# Design review of a minibinder against a cellobiose PTS IIB component

An arginine, set beside a tyrosine, stood out in a binding site rich in methionine. The target was the cellobiose-specific IIB component of the Marinilactibacillus phosphotransferase system (PTS), and the binder was an 81-residue helical miniprotein. All structures and outcomes here were computed, and none was tested experimentally.

Target sequence: MSRKHILLICATGMSTNMLVSKMRKAAEKHKLEVNITAVSANDADARLISEEIDIILLGPQVRYMKSKFLKKVEEKQIEVHVIETKDYGMMNADKILLEVLNGTEKNTDE

Starting binder: SLTKAEQVALLSVMVRESVDLVKNENVPEDGVREVMKVVREFVPIPKSVIKEMGGDPKLVKEAKKLEKESLAEIIEAAKNN

Backbone model:
């Protein structure tokens, strides 16, 4: 059973590091086997080449890039989601994590 | 488990990070509009942050409008504590 890898693409900074830390703690709390990492928008393309990513999470500040990433991963088994601004601002890490993992279970259509 | 004070401080950091994104990334005009929408959804933009938005008169005008509107929302939220 391979662990899912969630890549948060964001403006980067203290808020990103905080959200990743809270999401990792939420994964431990819920006993979910996931890898959670973050990258800046500028470095995202390189990260997608160098690592196997299952889920892209876009921070709200970079949600304008959603169509770019959808096109980039169109022929891959990679989901693209945007974090709601309220959830990001409130650091609702449990909600964000659980919603994205539930979405991956349902989104297997061709 | 953030206190209200910590949450306000975090939202101020997020506003600064959004300004830095616009300054340091090659963000197209429609992307700048989306970033400004997101900033408006966070918190009022401090005047120091407005000055850092690169001196673009159009962006500064938009940021000042968002700061005023976001500040009112923070004041209202503070009344409920």
């Amino acid at each position: 059973m391979s662990r899912k890898h969630i890549l948060l693409i964001c403006a980067t900074g203290m808020s990103t590091n905080m959200l990743v830390s809270k999401m990792r703690k939420a994964a431990e709390k819920h006993k979910l086997e996931v890898n959670i990492t973050a990258v800046s928008a500028n470095d995202a393309d390189a990260r997608l080449i160098s690592e196997e990513i299952d889920i892209i999470l876009l921070g709200p500040q970079v949600r304008y890039m959603k169509s770019k990433f959808l096109k980039k991963v169109e022929e891959k088994q990679i989901e693209v989601h945007v974090i709601e601004t309220k959830d990001y601002g409130m650091m609702n890490a449990d909600k964000i994590l659980l919603e994205v993992l539930n979405g991956t279970e349902k989104n297997t259509d061709e | 488990s953030l206190t209200k004070a910590e949450q306000v401080a975090l939202l101020s950091v997020m506003v600064r990070e959004s300004v830095d994104l616009v300054k340091n990334e090659n963000v197209p005009e429609d992307g700048v509009r989306e970033v400004m929408k997101v900033v408006r959804e966070f918190v009022p933009i401090p005047k120091s942050v407005i000055k850092e938005m690169g001196g673009d008169p159009k962006l500064v005008k938009e940021a000042k409008k968002l700061e005023k509107e976001s500040l009112a929302e923070i004041i209202e939220a503070a009344k409920n504590n």

Each candidate carried swaps in the binder and was compared with the parent, the best design up to that point.

(1) Valine 13 to lysine and proline 28 to tryptophan replaced residues resting on the target's Met14 and Tyr64, respectively. Predicted binding was much weaker. No reliable pose emerged, and either a charge beside methionine or a bulky ring in the binder's loop could have been responsible.

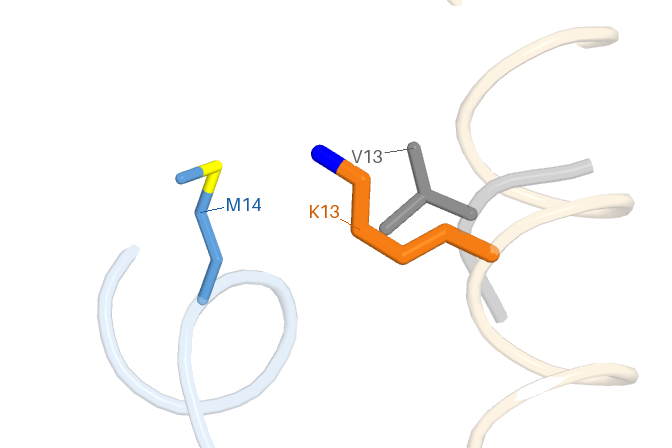
Valine 13 to lysine near target Met14, with the old side chain gray, the new one orange and the target blue. These views use one predicted model apiece and draw its polar contacts as dashes; the text counts only contacts that most of the models share.

(2) Glutamate 17 to tryptophan came with valine 38 to isoleucine. Glu17 had hydrogen-bonded to the backbone of target Met14 and Ser15 and to the Ser15 side chain, while Val38 lay against target Pro60, Gln61 and Arg63. The candidate was predicted to bind much more weakly. It could not be placed with confidence, perhaps through lost hydrogen bonds or crowding at either position.

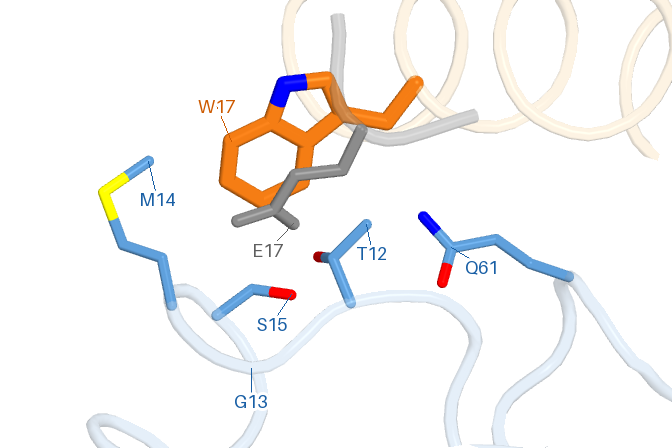
Glutamate 17 to tryptophan near target Gly13, Met14 and Ser15.

(3) Leucine 10 to lysine altered a contact with target Ser15 and Met91, and valine 38 to leucine altered the one with Pro60, Gln61 and Arg63. Predicted binding was far weaker. Without a dependable pose, a charge in a nonpolar contact and a poorly fitting leucine both remained plausible causes.

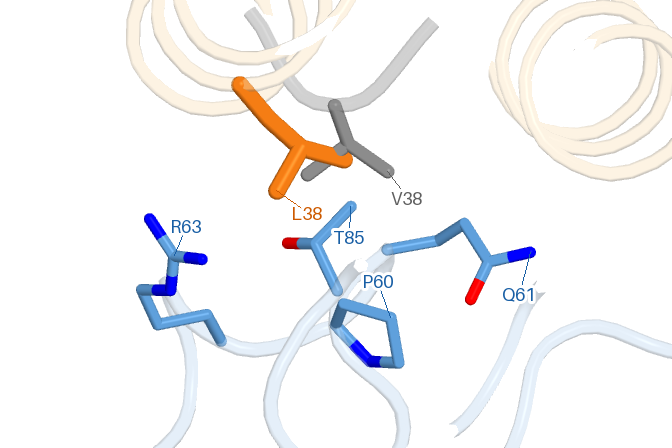
Valine 38 to leucine near target Pro60, Gln61 and Arg63.

(4) Proline 28 to leucine, alone, changed a loop residue lying against target Tyr64. The design was predicted to bind much more weakly, and its placement was uncertain. Since leucine is also nonpolar, proline's compact shape or its restraint of the backbone probably mattered.

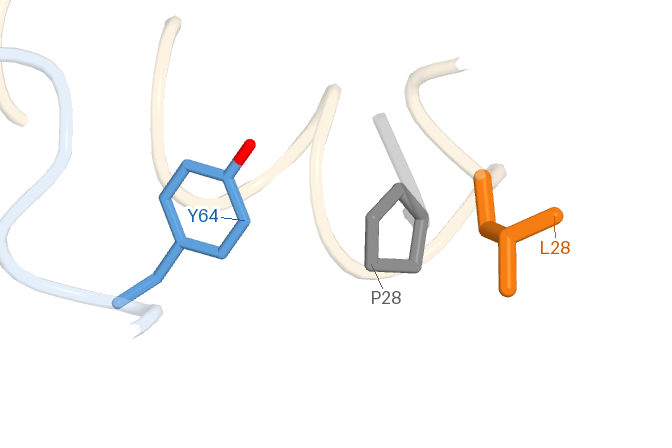
Proline 28 to leucine beside target Tyr64.

(5) Glutamate 17 to aspartate shortened the side chain bonded to target Met14 and Ser15, and valine 27 to threonine changed a contact with target Tyr64. Predicted binding was weaker, with no trustworthy pose. Aspartate may have lacked the reach, or a hydroxyl may have suited the aromatic ring less well.

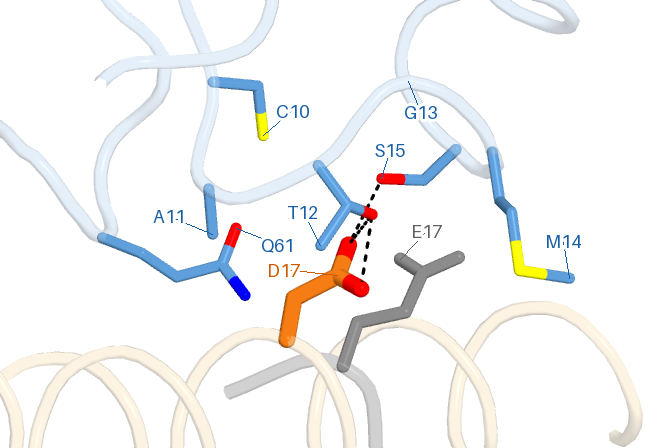
Glutamate 17 to aspartate near target Cys10 through Ser15 and Gln61.

(6) Glutamate 25 to arginine accompanied glutamate 34 to glutamine. Glu25 had hydrogen-bonded to target Asn42, while Glu34 formed a salt bridge with target Arg63 and touched Tyr64. The candidate was predicted to bind more weakly. Its pose was unresolved, but a more positive surface may have been a poorer partner for Arg63.

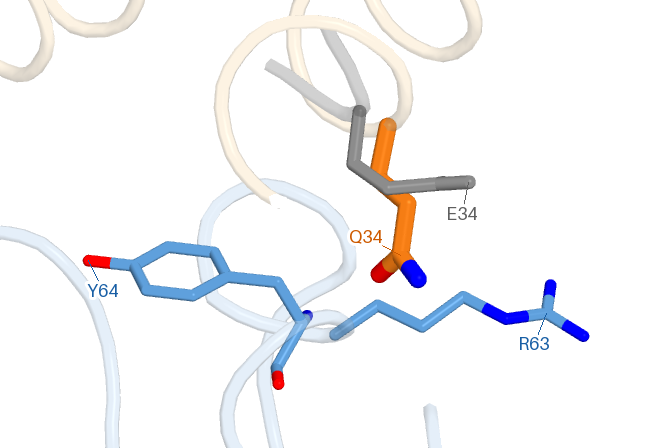
Glutamate 34 to glutamine beside target Arg63 and Tyr64.

(7) Glutamate 52 to glutamine removed a charge from a second-helix position with no lasting target contact. Predicted binding was stronger, and this became the parent. Gln52 made no lasting contact either, and binder Phe42 lost its contact with target Gly89, so the interface did not explain the gain.

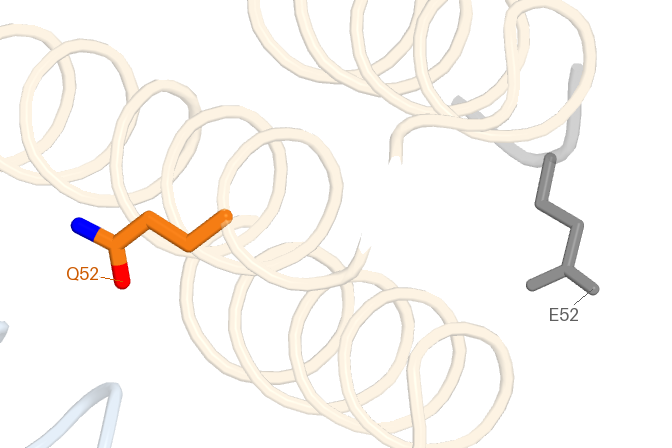
Glutamate 52 to glutamine, with the old binder laid onto the new pose and no target residue near enough to draw.

(8) Isoleucine 45 to leucine reshaped a side chain touching target Thr85, Gly89 and Met90. Predicted binding was about the same, and the parent stayed. Leu45 lay against target Thr85 and Lys86, apparently an even trade.

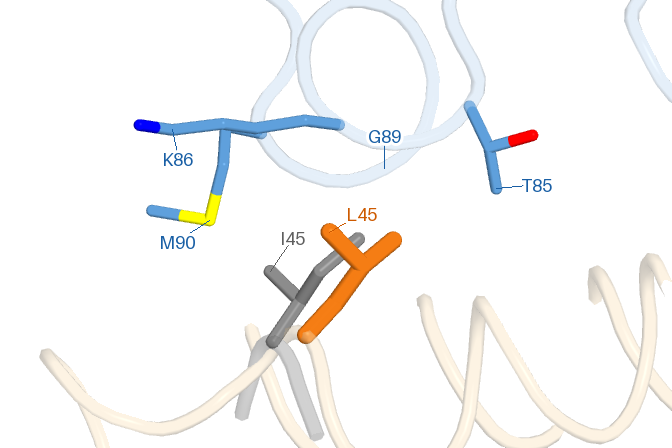
Isoleucine 45 to leucine near target Thr85, Lys86, Gly89 and Met90.

(9) Leucine 21 to arginine was paired with glutamate 25 to tryptophan. Leu21 had nestled against target Gln61 and Val62, and Glu25 had bonded to target Asn42. Predicted binding was much weaker. No convincing pose was found, possibly because the larger side chains did not fit or the arginine's charge was buried.

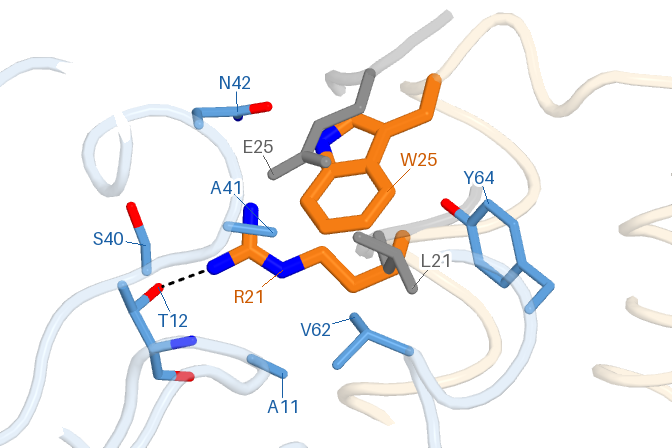
Leucine 21 to arginine and glutamate 25 to tryptophan near target Ala11, Asn42, Val62 and Tyr64.

(10) Leucine 10 to alanine trimmed the contact with target Ser15 and Met91, and isoleucine 45 to valine trimmed that with Thr85, Gly89 and Met90. The candidate was predicted to bind more weakly. Ala10 had no consistent partner and Val45 kept only Met90. New contacts from binder Leu2 and Phe42 apparently did not offset the lost nonpolar surface.

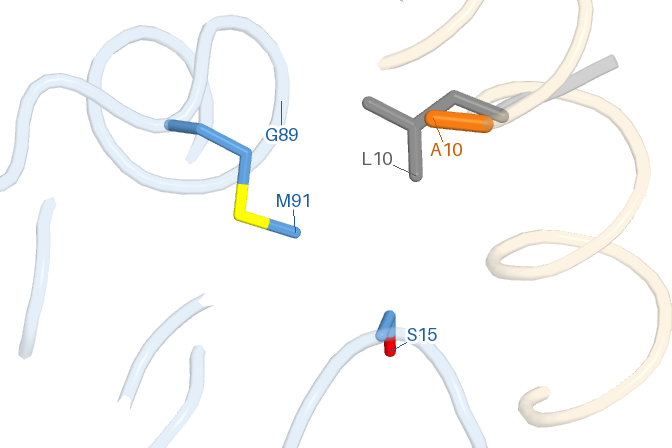
Leucine 10 to alanine near target Ser15, Gly89 and Met91.

(11) Glutamine 7 to leucine came with glutamate 41 to aspartate. Gln7 had grazed target Gly89, while Glu41 made a salt bridge to target Arg63 and a hydrogen bond to Thr85. Predicted binding was far weaker. Leu7 only brushed Gly89 and Met90, Asp41 touched Thr85 without either bond, and binder Val38 lost Arg63. The looser hold on Arg63 may have contributed, but neither swap was tested alone.

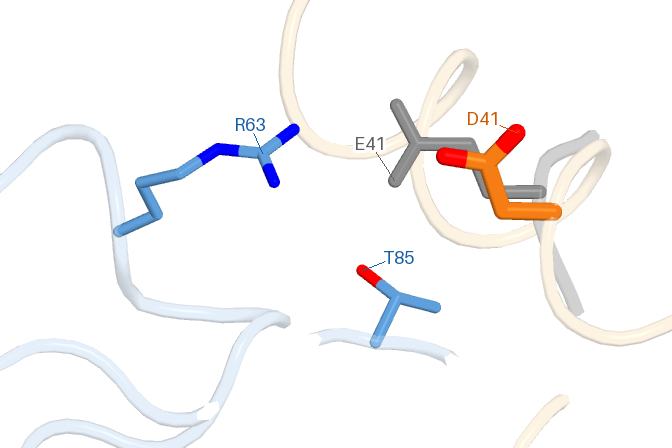
Glutamate 41 to aspartate beside target Arg63 and Thr85.

(12) Proline 28 to alanine and glutamate 34 to tyrosine changed two neighbours of target Tyr64. Pro28 touched it lightly in this parent, and Glu34 also paired with target Arg63. The design was predicted to bind much more weakly and had no reliable pose. A slacker loop or the missing salt bridge could have accounted for this.

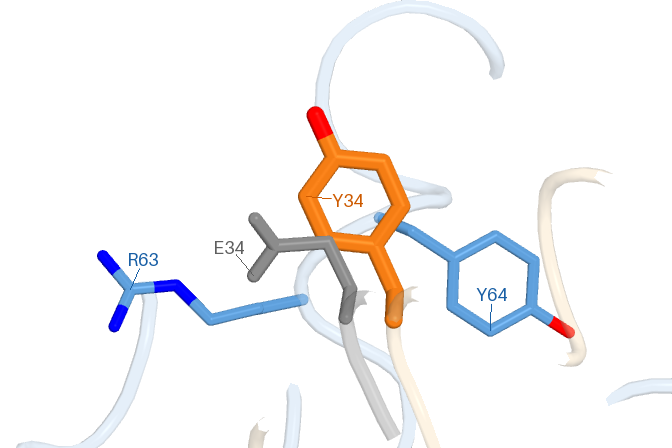
Glutamate 34 to tyrosine beside target Arg63 and Tyr64.

(13) Proline 44 to serine joined isoleucine 45 to leucine. Pro44 had no regular target contact, whereas Ile45 met target Thr85, Gly89 and Met90. Predicted binding was stronger, and both swaps were carried forward. Ser44 stayed off the interface and Leu45 just skimmed Met90, but binder Gln7 gained Met90 and Phe42 regained Gly89. Because Leu45 alone had been neutral, the gain seemed to need Ser44, perhaps because removing proline relaxed the helix.

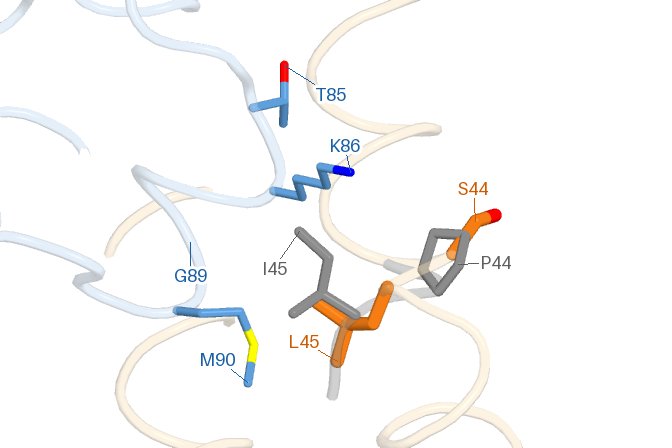
Isoleucine 45 to leucine and proline 44 to serine, with target Thr85, Lys86, Gly89 and Met90.

(14) Valine 13 to isoleucine enlarged the residue on target Met14, and proline 46 to glutamine changed a helical position without a steady target contact. The candidate was predicted to bind much more tightly and became the parent. Ile13 still lay on Met14, Gln46 had no steady partner, and binder Leu21 gained target Ala11. Fuller coverage of the methionine, a more regular helix, or both may have helped.

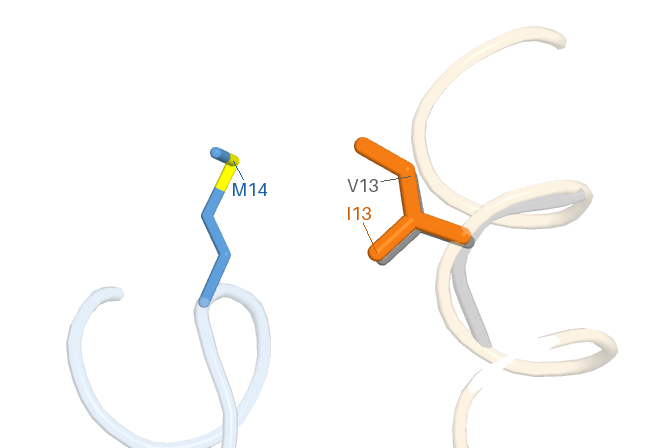
Valine 13 to isoleucine beside target Met14.

(15) Glutamate 17 to proline and glutamate 41 to lysine replaced two acids, the first bonded to target Met14 and Ser15 and the second to Arg63 and Thr85. Predicted binding was weaker. Pro17 touched only target Ala11 and Lys41 only Thr85, and several nearby contacts shifted. Losing both sets of polar bonds was the likely cost.

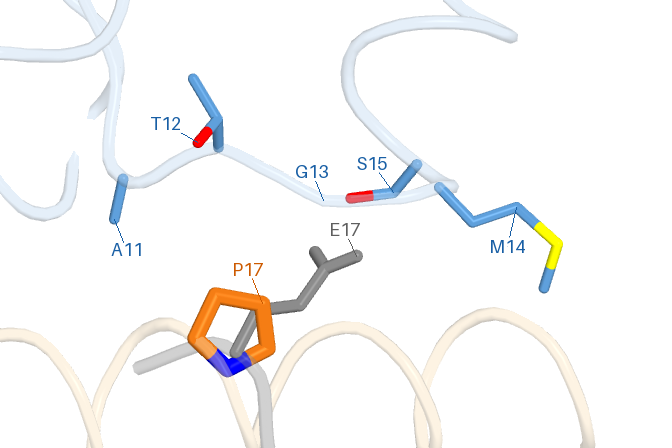
Glutamate 17 to proline near target Ala11 through Ser15.

(16) Glutamate 25 to aspartate changed the contact with target Asn42, and valine 38 to threonine changed that with Pro60, Gln61 and Arg63. Predicted binding was essentially unchanged, and the parent was kept. Asp25 hydrogen-bonded to Asn42 and Thr38 to the Pro60 backbone. These gains may have been cancelled by losses, including binder Glu34's salt bridge to Arg63.

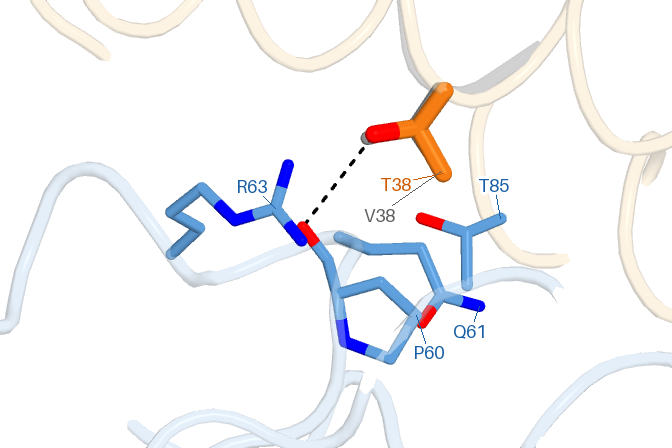
Valine 38 to threonine near target Pro60, Gln61 and Arg63.

(17) Glutamate 25 to valine and glutamate 41 to aspartate altered, respectively, the contact with target Asn42 and the bonds to Arg63 and Thr85. Predicted binding held level, and neither swap was adopted. Val25 grazed target Asn42 and Tyr64, while Asp41 again touched Thr85 without either bond. Those bonds thus seemed dispensable here, suggesting that candidate 11 had suffered from Leu7 or from its different context.

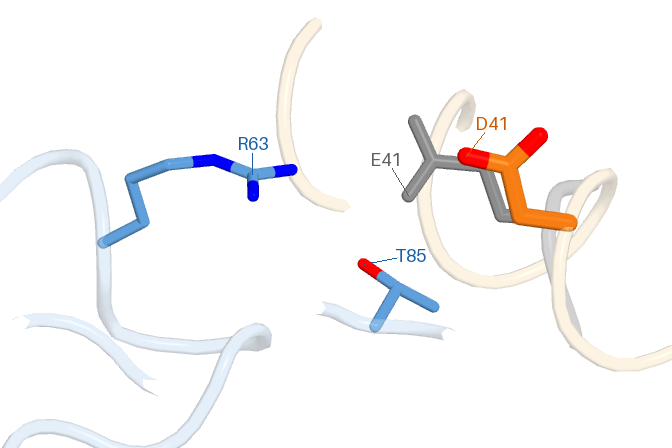
Glutamate 41 to aspartate near target Arg63 and Thr85.

(18) Lysine 37 to glutamate reversed a charge at the fringe of target Arg63, and leucine 45 to isoleucine changed a residue by then resting on target Thr85 and Lys86. The candidate was predicted to bind about as tightly as the parent, which stayed. Ile45 added target Met90, and Glu37 still only brushed Arg63, probably too lightly for its charge to help.

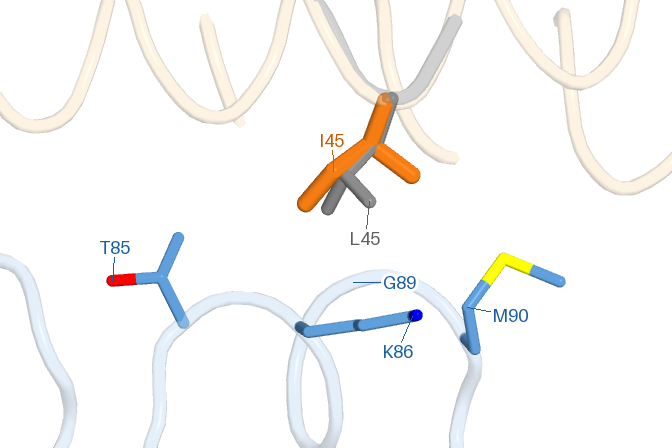
Leucine 45 to isoleucine near target Thr85, Lys86 and Met90.

(19) Leucine 11 to glutamine came with phenylalanine 42 to tyrosine. Both old residues touched target Gly89, and Phe42 also covered Pro60, Gln61, Thr85 and Tyr88. Predicted binding was similar, and the parent remained. Gln11 hydrogen-bonded to the Gly89 backbone and Tyr42 to Gln61, but the ring lost Pro60 and Tyr88. The new bonds may only have repaid lost packing and displaced water.

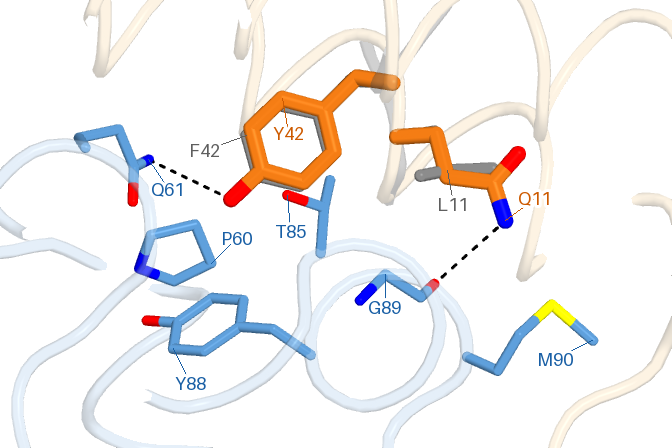
Phenylalanine 42 to tyrosine and leucine 11 to glutamine near target Pro60, Gln61, Tyr88 and Gly89.

The best design was candidate 14, which was predicted to bind much more tightly than the start. It carried Ile13, Ser44, Leu45, Gln46 and Gln52.

Final binder: SLTKAEQVALLSIMVRESVDLVKNENVPEDGVREVMKVVREFVSLQKSVIKQMGGDPKLVKEAKKLEKESLAEIIEAAKNN

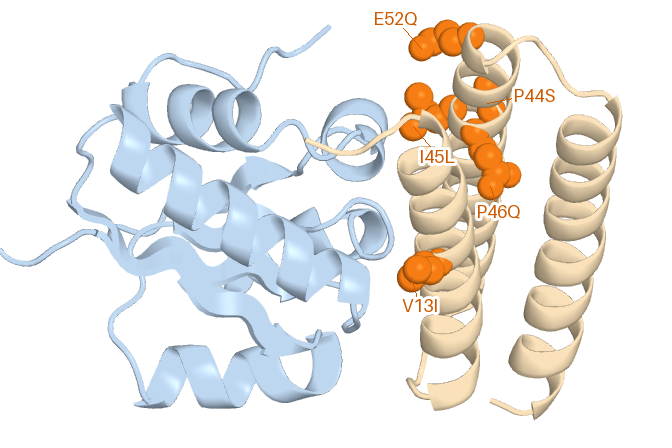
The final complex, with the target pale blue, the binder pale orange and the side chains that differ from the start as orange spheres.

On the binder's first helix, the predictions favored nonpolar side chains at 10 and 13 against target Met14, Met18 and Met91, and leucine at 21 against Ala11, Gln61 and Val62. Glutamate at 17 supplied hydrogen bonds to target Met14 and Ser15. In the binder's loop, Val27 and Pro28 covered target Tyr64, and Pro28 was the only residue whose replacement alone sharply weakened predicted binding.

On the second helix, the predictions favored a small branched residue at 38 and an aromatic ring at 42 over target Gln61, with leucine or isoleucine at 45. Glu34 and Glu41 paired with target Arg63, although each salt bridge was lost in one candidate without a net cost. Designs without prolines at 44 and 46 fared better, though both removals came with other swaps. The predictions argued against replacing Pro28 and, less certainly because the swaps were paired, against positive charges at 10, 13 or 21, shrinking 10 and 45, enlarging 38, or giving up Glu17 or Glu34.